Interviewer: One acidic residue stands out on this target: an aspartate at the start of a helix, with three charged side chains of the binder crowded around it. The target is the probable GTP-binding protein EngB from Alphaproteobacteria, and the binder is a small designed protein of 65 residues.

Target sequence: MGAVSLQQLPEPDRTEIAFAGRSNVGKSSLINALTRQNNLARASGEPGRTRELNFFNVDDTDLRIVDLPGYGYAKAPKDVVEKWTRLTRNFLRGRVNLKRVYLLIDSRHGLKTVDEKIMDVFDEAAVSYQIVLTKTDKIKPPAVKRITEETLQAIMKRPAAFPRVVATTSAKGDGIDVLRAEIAALLPEF

Starting binder sequence: MVTLEELKEKYGERFEEVVEGLRAYLNVDFSDEKIEALAKFFERVKGKRPSLKELIEFYKEIRRA

Which aspartate is it, and what surrounds it?

Designer: It is the target's Asp177. In the starting model, the binder's Arg14 and Arg49 form salt bridges with it, while the binder's Glu17 brings a like charge close. Nearby, the target offers two arginines, Arg36 and Arg180, and a nonpolar patch around Ala181, Ala184 and Ala185. The binder meets this surface with helix 2, helix 4 and the loop before helix 4. All of this, structures and outcomes alike, is computed by a predictive model and remains untested in the laboratory.

Interviewer: Take the first candidate: lysine in place of Tyr25 and isoleucine in place of Leu52. What do the old residues do?

Designer: Tyr25, in the binder's helix 2, packs against the target's Phe162, Glu182 and Ala185. Leu52, in helix 4, lies against the target's Arg180. With both swaps, predicted affinity is essentially unchanged, so the parent sequence stays. Lys25 keeps only Ala185, while Ile52 keeps Arg180 and adds the target's Leu63. Isoleucine is still nonpolar, which may help offset the contacts lost at 25, but the pair can't be separated.

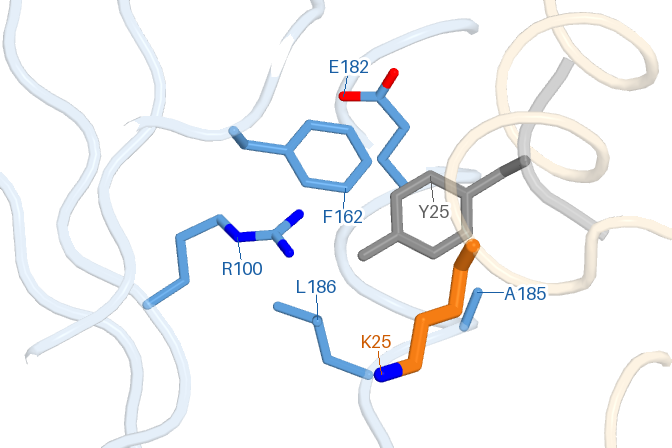
Lysine (orange) in place of the binder's Tyr25 (gray), near the target's Phe162, Glu182 and Ala185 (blue). Only one of the repeated predictions is pictured each time, with dashes for its possible hydrogen bonds; a bond that most other predictions lack is treated as absent in the text.

Interviewer: Next, lysine in place of Arg49 and phenylalanine in place of Arg64.

Designer: Arg49 sits in the binder's loop, bridging to the target's Asp177 but also close to the like-charged Arg36. Arg64, near the end of helix 4, hydrogen-bonds to the backbone of the target's Glu189. This candidate is disfavored by the calculation, and the parent sequence is kept. The model gives no reliable placement for either new side chain. Phenylalanine can't make a side-chain hydrogen bond like arginine's, which may contribute, but the blame can't be divided.

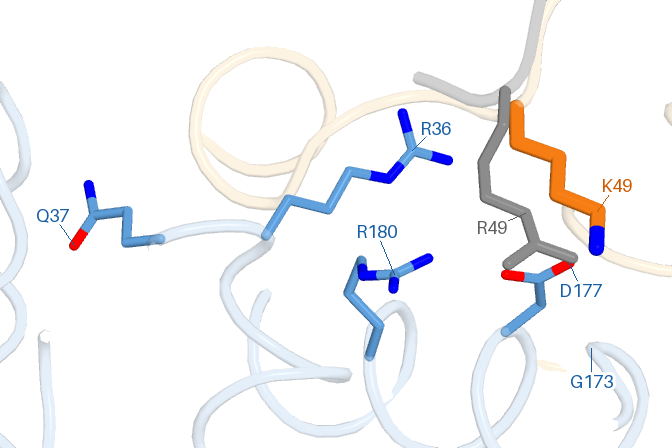
Lysine in place of the binder's Arg49, near the target's Arg36, Asp177 and Arg180.

Interviewer: The next candidate puts lysine in place of Glu17 and lysine in place of Leu52.

Designer: Glu17, in helix 2, packs on the target's Asp177 despite the matching charge. Leu52 rests on the target's Arg180. Predicted affinity falls, and the parent sequence carries on. No trustworthy pose emerges, so new contacts can't be read. One plausible problem is Lys52, which would bring a positive charge towards Arg180; the effect of Lys17 isn't isolated.

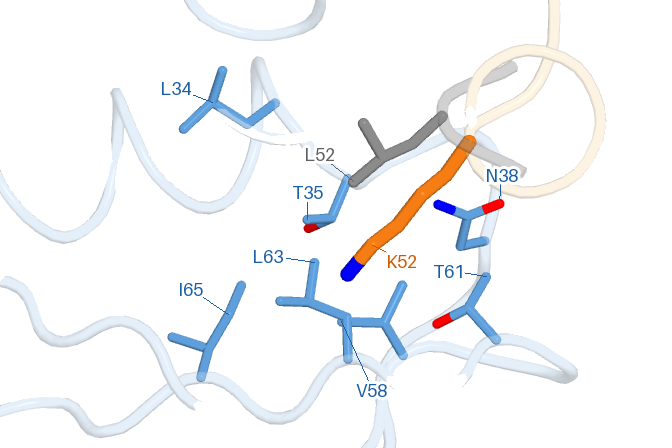
Lysine in place of the binder's Leu52, laid onto the earlier design's pose, near the target's Thr35, Val58 and Leu63.

Interviewer: Now a single swap: tyrosine in place of Leu26.

Designer: Leu26 is in helix 2 and packs on the target's Ala185. The calculation sees no real difference, and the parent sequence remains in place. Tyr26 finds no lasting contact with the target, and the salt bridge between the binder's Arg14 and the target's Asp177 also disappears. Those losses would suggest a penalty, so the contacts don't explain the result.

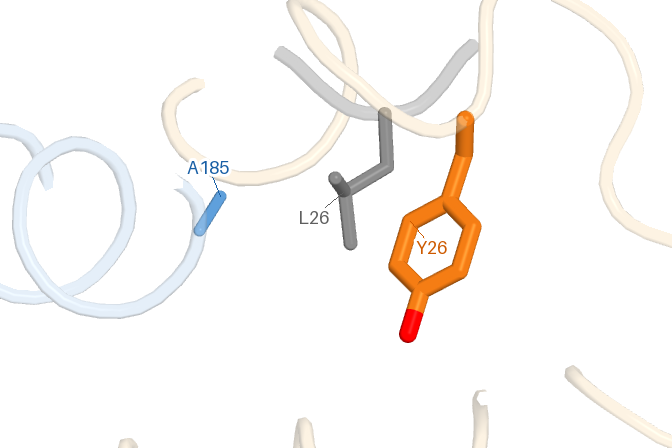
Tyrosine in place of the binder's Leu26, near the target's Ala185.

Interviewer: What about arginine in place of Glu17, together with lysine in place of Arg49?

Designer: In the parent sequence, Glu17 packs on the target's Asp177, and Arg49 bridges to that same aspartate while sitting near the target's Arg36. The modelled interface deteriorates, so neither swap is carried forward. The pose is too uncertain to assign contacts. Arg17 would put a positive charge near Asp177, which sounds favorable, so simple charge matching doesn't account for this outcome.

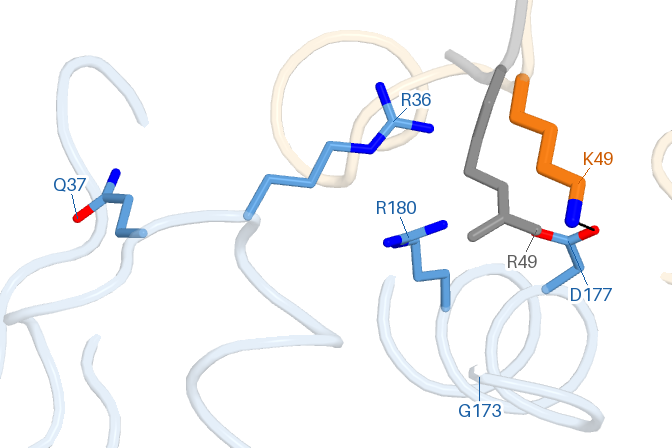
Lysine in place of the binder's Arg49, with the target's Arg36, Gly173, Asp177 and Arg180 drawn.

Interviewer: Then tyrosine in place of Ala24 and valine in place of Tyr25.

Designer: These are neighbors in helix 2. Ala24 only grazes the target's Arg164, whereas Tyr25 packs on the target's Phe162, Glu182 and Ala185. Predicted affinity is lower, and the parent sequence holds. The model doesn't settle on a dependable arrangement. Valine is smaller and lacks the aromatic ring, so lost packing at 25 is a reasonable suspicion, though Tyr24 could also contribute.

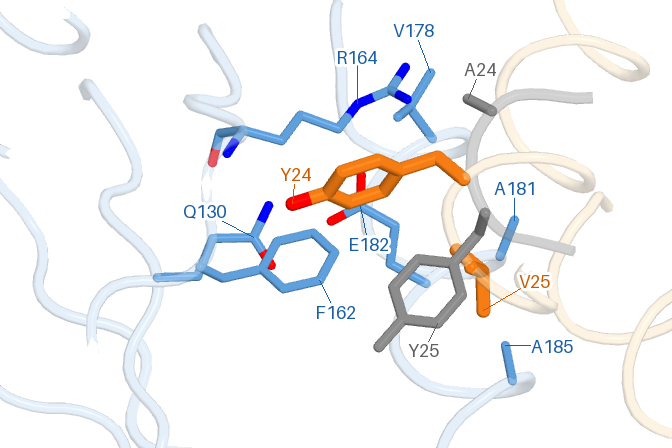
Tyrosine in place of the binder's Ala24 and valine in place of Tyr25, laid onto the earlier design's pose, near the target's Phe162, Arg164 and Glu182.

Interviewer: Position 49 alone, then: aspartate in place of Arg49. That reverses the charge.

Designer: It gives up a salt bridge with the target's Asp177 and removes a positive charge from beside the target's Arg36. Predicted affinity rises by a large margin, and this candidate becomes the parent sequence. Asp49 forms salt bridges with both Arg36 and Arg180 of the target, although it now sits near Asp177 with a matching charge. The binder also shifts, and its Glu17 gains a hydrogen bond to the backbone of the target's Gly175. The likely reason is that an acid suits the two arginines, enough to outweigh the nearby aspartate.

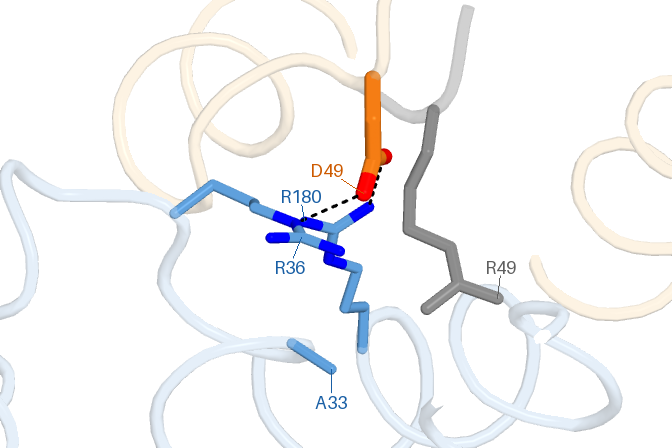
Aspartate in place of the binder's Arg49, with the old binder laid onto the new pose, near the target's Arg36 and Arg180.

Interviewer: With Asp49 in the parent sequence, consider alanine in place of its neighbor, Pro50.

Designer: Pro50 makes a hydrogen bond through its own backbone to the target's Arg180. The swap is strongly disfavored by the calculation, and Pro50 stays. No reliable pose is available. Alanine also has a backbone, so losing the side chain need not remove that bond. A more flexible loop is a possible reason, since proline is the stiffer residue.

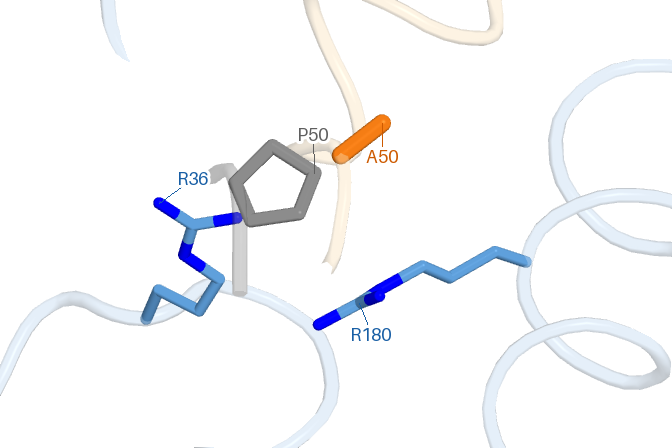
Alanine in place of the binder's Pro50, near the target's Arg36 and Arg180.

Interviewer: Glycine in place of Leu26?

Designer: In the shifted pose, Leu26 packs on the target's Ala184, Ala185 and Phe190. The modelled interface deteriorates, so the parent sequence keeps its leucine. Gly26 has no steady contact, the pose moves, and the binder's Tyr25 loses its hydrogen bonds to the target's Arg164 and Glu182. Probably the missing nonpolar side chain matters: glycine has nothing to fill that patch.

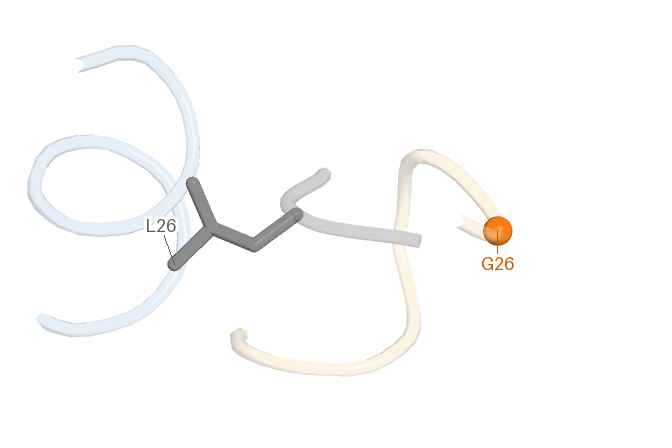
Glycine in place of the binder's Leu26, with the old binder laid onto the new pose.

Interviewer: Glutamate in place of Tyr25, with serine in place of Leu52.

Designer: Tyr25 now hydrogen-bonds to the target's Arg164 and Glu182 and packs on both. Leu52 packs on the target's Thr35 and Arg180, and its backbone pairs with that of Thr35. Predicted affinity is far lower, and the parent sequence is untouched. There is no confident new arrangement to describe. Serine offers much less nonpolar surface than leucine, which may hurt, but Glu25 comes with it and neither can be singled out.

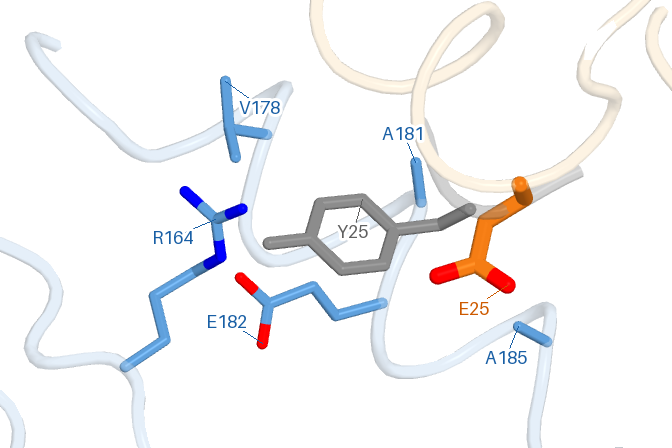
Glutamate in place of the binder's Tyr25, laid onto the earlier design's pose, near the target's Arg164, Ala181 and Glu182.

Interviewer: How about threonine in place of Gly21?

Designer: Gly21 faces the target from helix 2 and just brushes Ala181. Predicted affinity drops sharply, leaving the parent sequence as it was. Thr21 does pack on Ala181, but the binder shifts and its Glu17 loses the hydrogen bond to the backbone of the target's Gly175. The added bulk probably pushes the helix out of its better position.

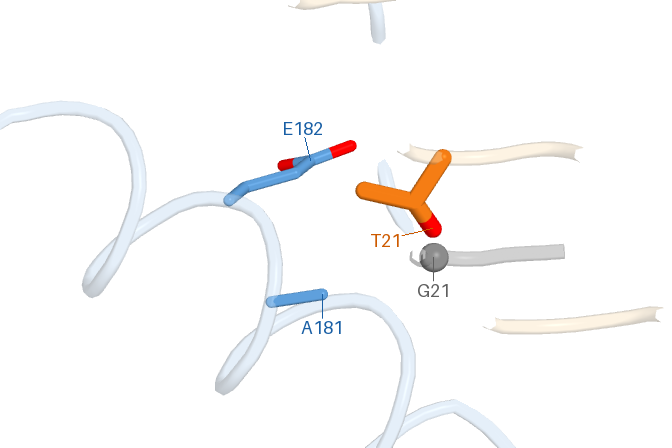
Threonine in place of the binder's Gly21, near the target's Ala181 and Glu182.

Interviewer: Two more helix 2 positions: lysine in place of Glu13 and tyrosine in place of Ala24.

Designer: Neither old residue has a steady contact with the target. Here the modelled interface improves plainly, and both swaps enter the parent sequence. Lys13 forms a salt bridge with the target's Asp174, while Tyr24 still touches nothing consistently. The new opposite-charge pair is the likelier source of the gain, but the swaps aren't tested apart.

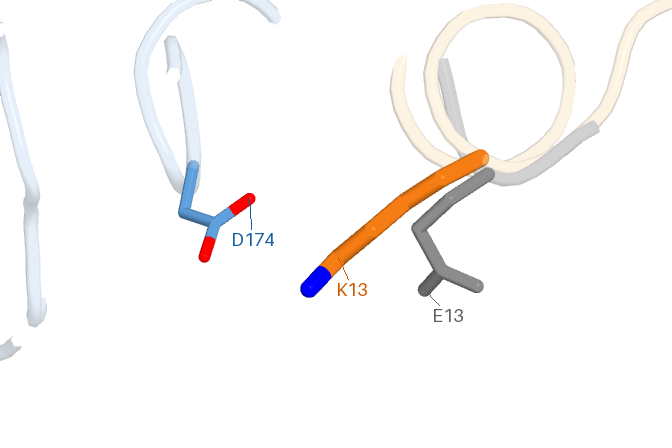
Lysine in place of the binder's Glu13, near the target's Asp174.

Interviewer: From that parent sequence, valine in place of Tyr59.

Designer: Tyr59, in helix 4, packs on the target's Ala181, Ala184 and Phe190. The calculation disfavors the change, and the tyrosine remains. Val59 keeps only Ala184. The pose shifts, and the binder's Tyr25 loses its hydrogen bond to the target's Arg164. Valine's smaller, ringless side chain probably covers too little of the patch.

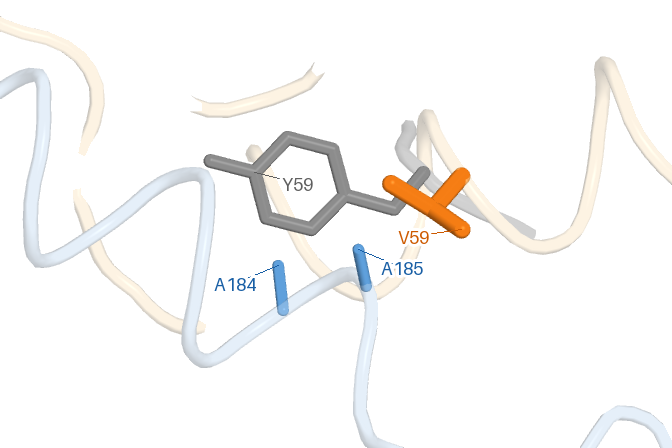
Valine in place of the binder's Tyr59, with the old binder laid onto the new pose, near the target's Ala184 and Ala185.

Interviewer: Threonine in place of Gly21, combined with alanine in place of Pro50?

Designer: Gly21 still brushes the target's Ala181, and Pro50 still bonds through its backbone to the target's Arg180. Predicted affinity falls steeply; the parent sequence doesn't change. The model offers no dependable pose. Added bulk at 21 is one possible cause, consistent with that swap alone, but this pair doesn't show how much each change costs.

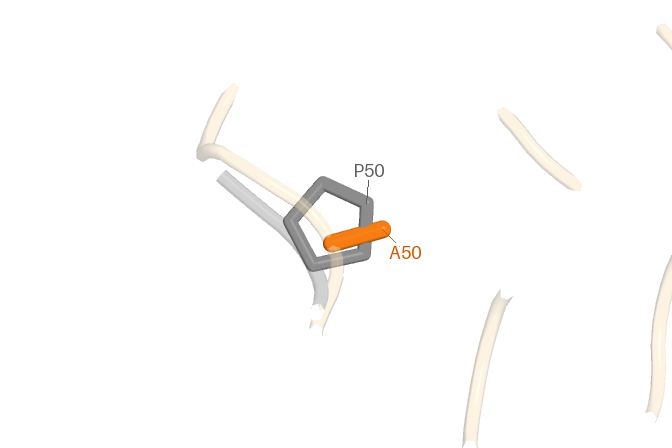
Alanine in place of the binder's Pro50, laid onto the earlier design's pose.

Interviewer: Asparagine in place of Glu17 would remove a negative charge near two target aspartates.

Designer: Yes, Asp174 and Asp177. But Glu17's side chain also hydrogen-bonds to the backbone of the target's Gly175, Ile176 and Asp177. Predicted affinity is much lower, so Glu17 stays in the parent sequence. Asn17 hydrogen-bonds to Asp177 but loses that backbone network, and the binder's Arg14 loses its salt bridge with Asp177 as the pose shifts. Asparagine's shorter side chain may simply not reach as well.

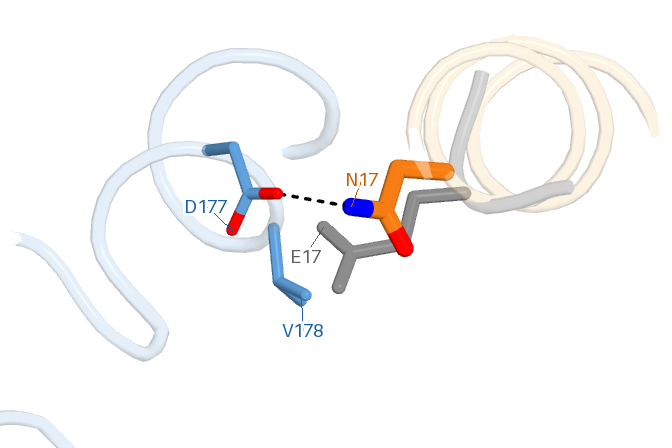
Asparagine in place of the binder's Glu17, with the old binder laid onto the new pose, near the target's Asp177 and Val178.

Interviewer: And phenylalanine in place of Leu55?

Designer: Leu55, in helix 4, packs on the target's Arg180. Predicted affinity is lower, and the leucine is retained. Phe55 touches more of the target, namely Asp177, Arg180 and Ala181. Yet the binder's Glu17 loses its hydrogen bond to the backbone of Ile176, and Tyr25 loses its bond to Arg164. The larger ring may crowd the interface and disturb those neighbors.

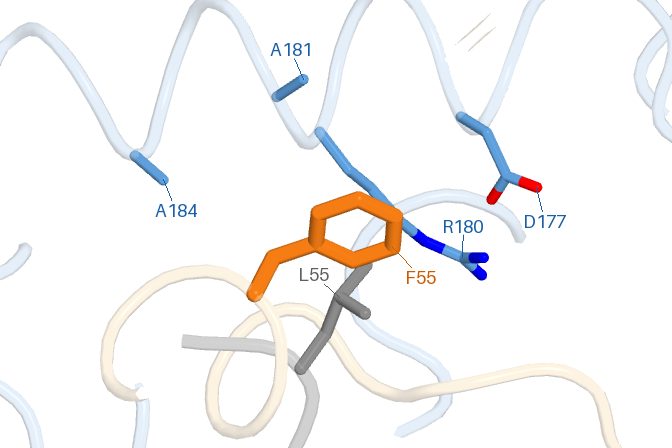
Phenylalanine in place of the binder's Leu55, near the target's Asp177, Arg180 and Ala181.

Interviewer: Which design is the overall best?

Designer: The parent sequence with Lys13, Tyr24 and Asp49. Its predicted affinity is far higher than the starting design's.

Best binder sequence: MVTLEELKEKYGKRFEEVVEGLRYYLNVDFSDEKIEALAKFFERVKGKDPSLKELIEFYKEIRRA

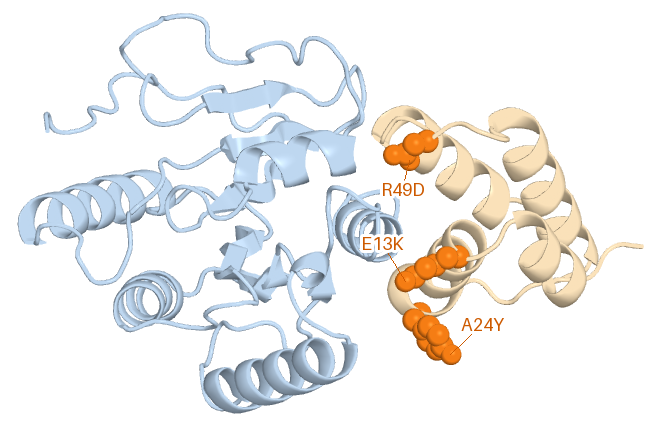
The whole final complex, with the target in pale blue, the binder in pale orange and the side chains that differ from the start as orange spheres.

Interviewer: So what does this target want from a binder?

Designer: The predictions favor matching its charges locally. At binder position 49, an acid suits the target's Arg36 and Arg180; lysine there appears only in losing pairs. Arg14 answers Asp177, and Lys13 probably helps by answering Asp174. Glu17 shows why counting charges isn't enough: its side chain bonds to the target's backbone, and every replacement tried does worse, though only asparagine is tested alone.

Around the target's Ala181, Ala184 and Phe190, the predictions favor broad, mostly nonpolar side chains: Leu26 and Tyr59. Glycine at 26 and valine at 59 give up too much, although tyrosine at 26 makes little difference in the earlier pose. Leu55 suits its place better than a larger ring. At 52, isoleucine is tolerated in one pair, while lysine and serine occur in losing pairs. Tyr25 makes useful-looking contacts in the best model, but its replacements are never tested alone.

Finally, keep Gly21 small and Pro50 in the loop. The predictions warn against adding bulk at the first or replacing the second with alanine, even where the visible contacts look modest.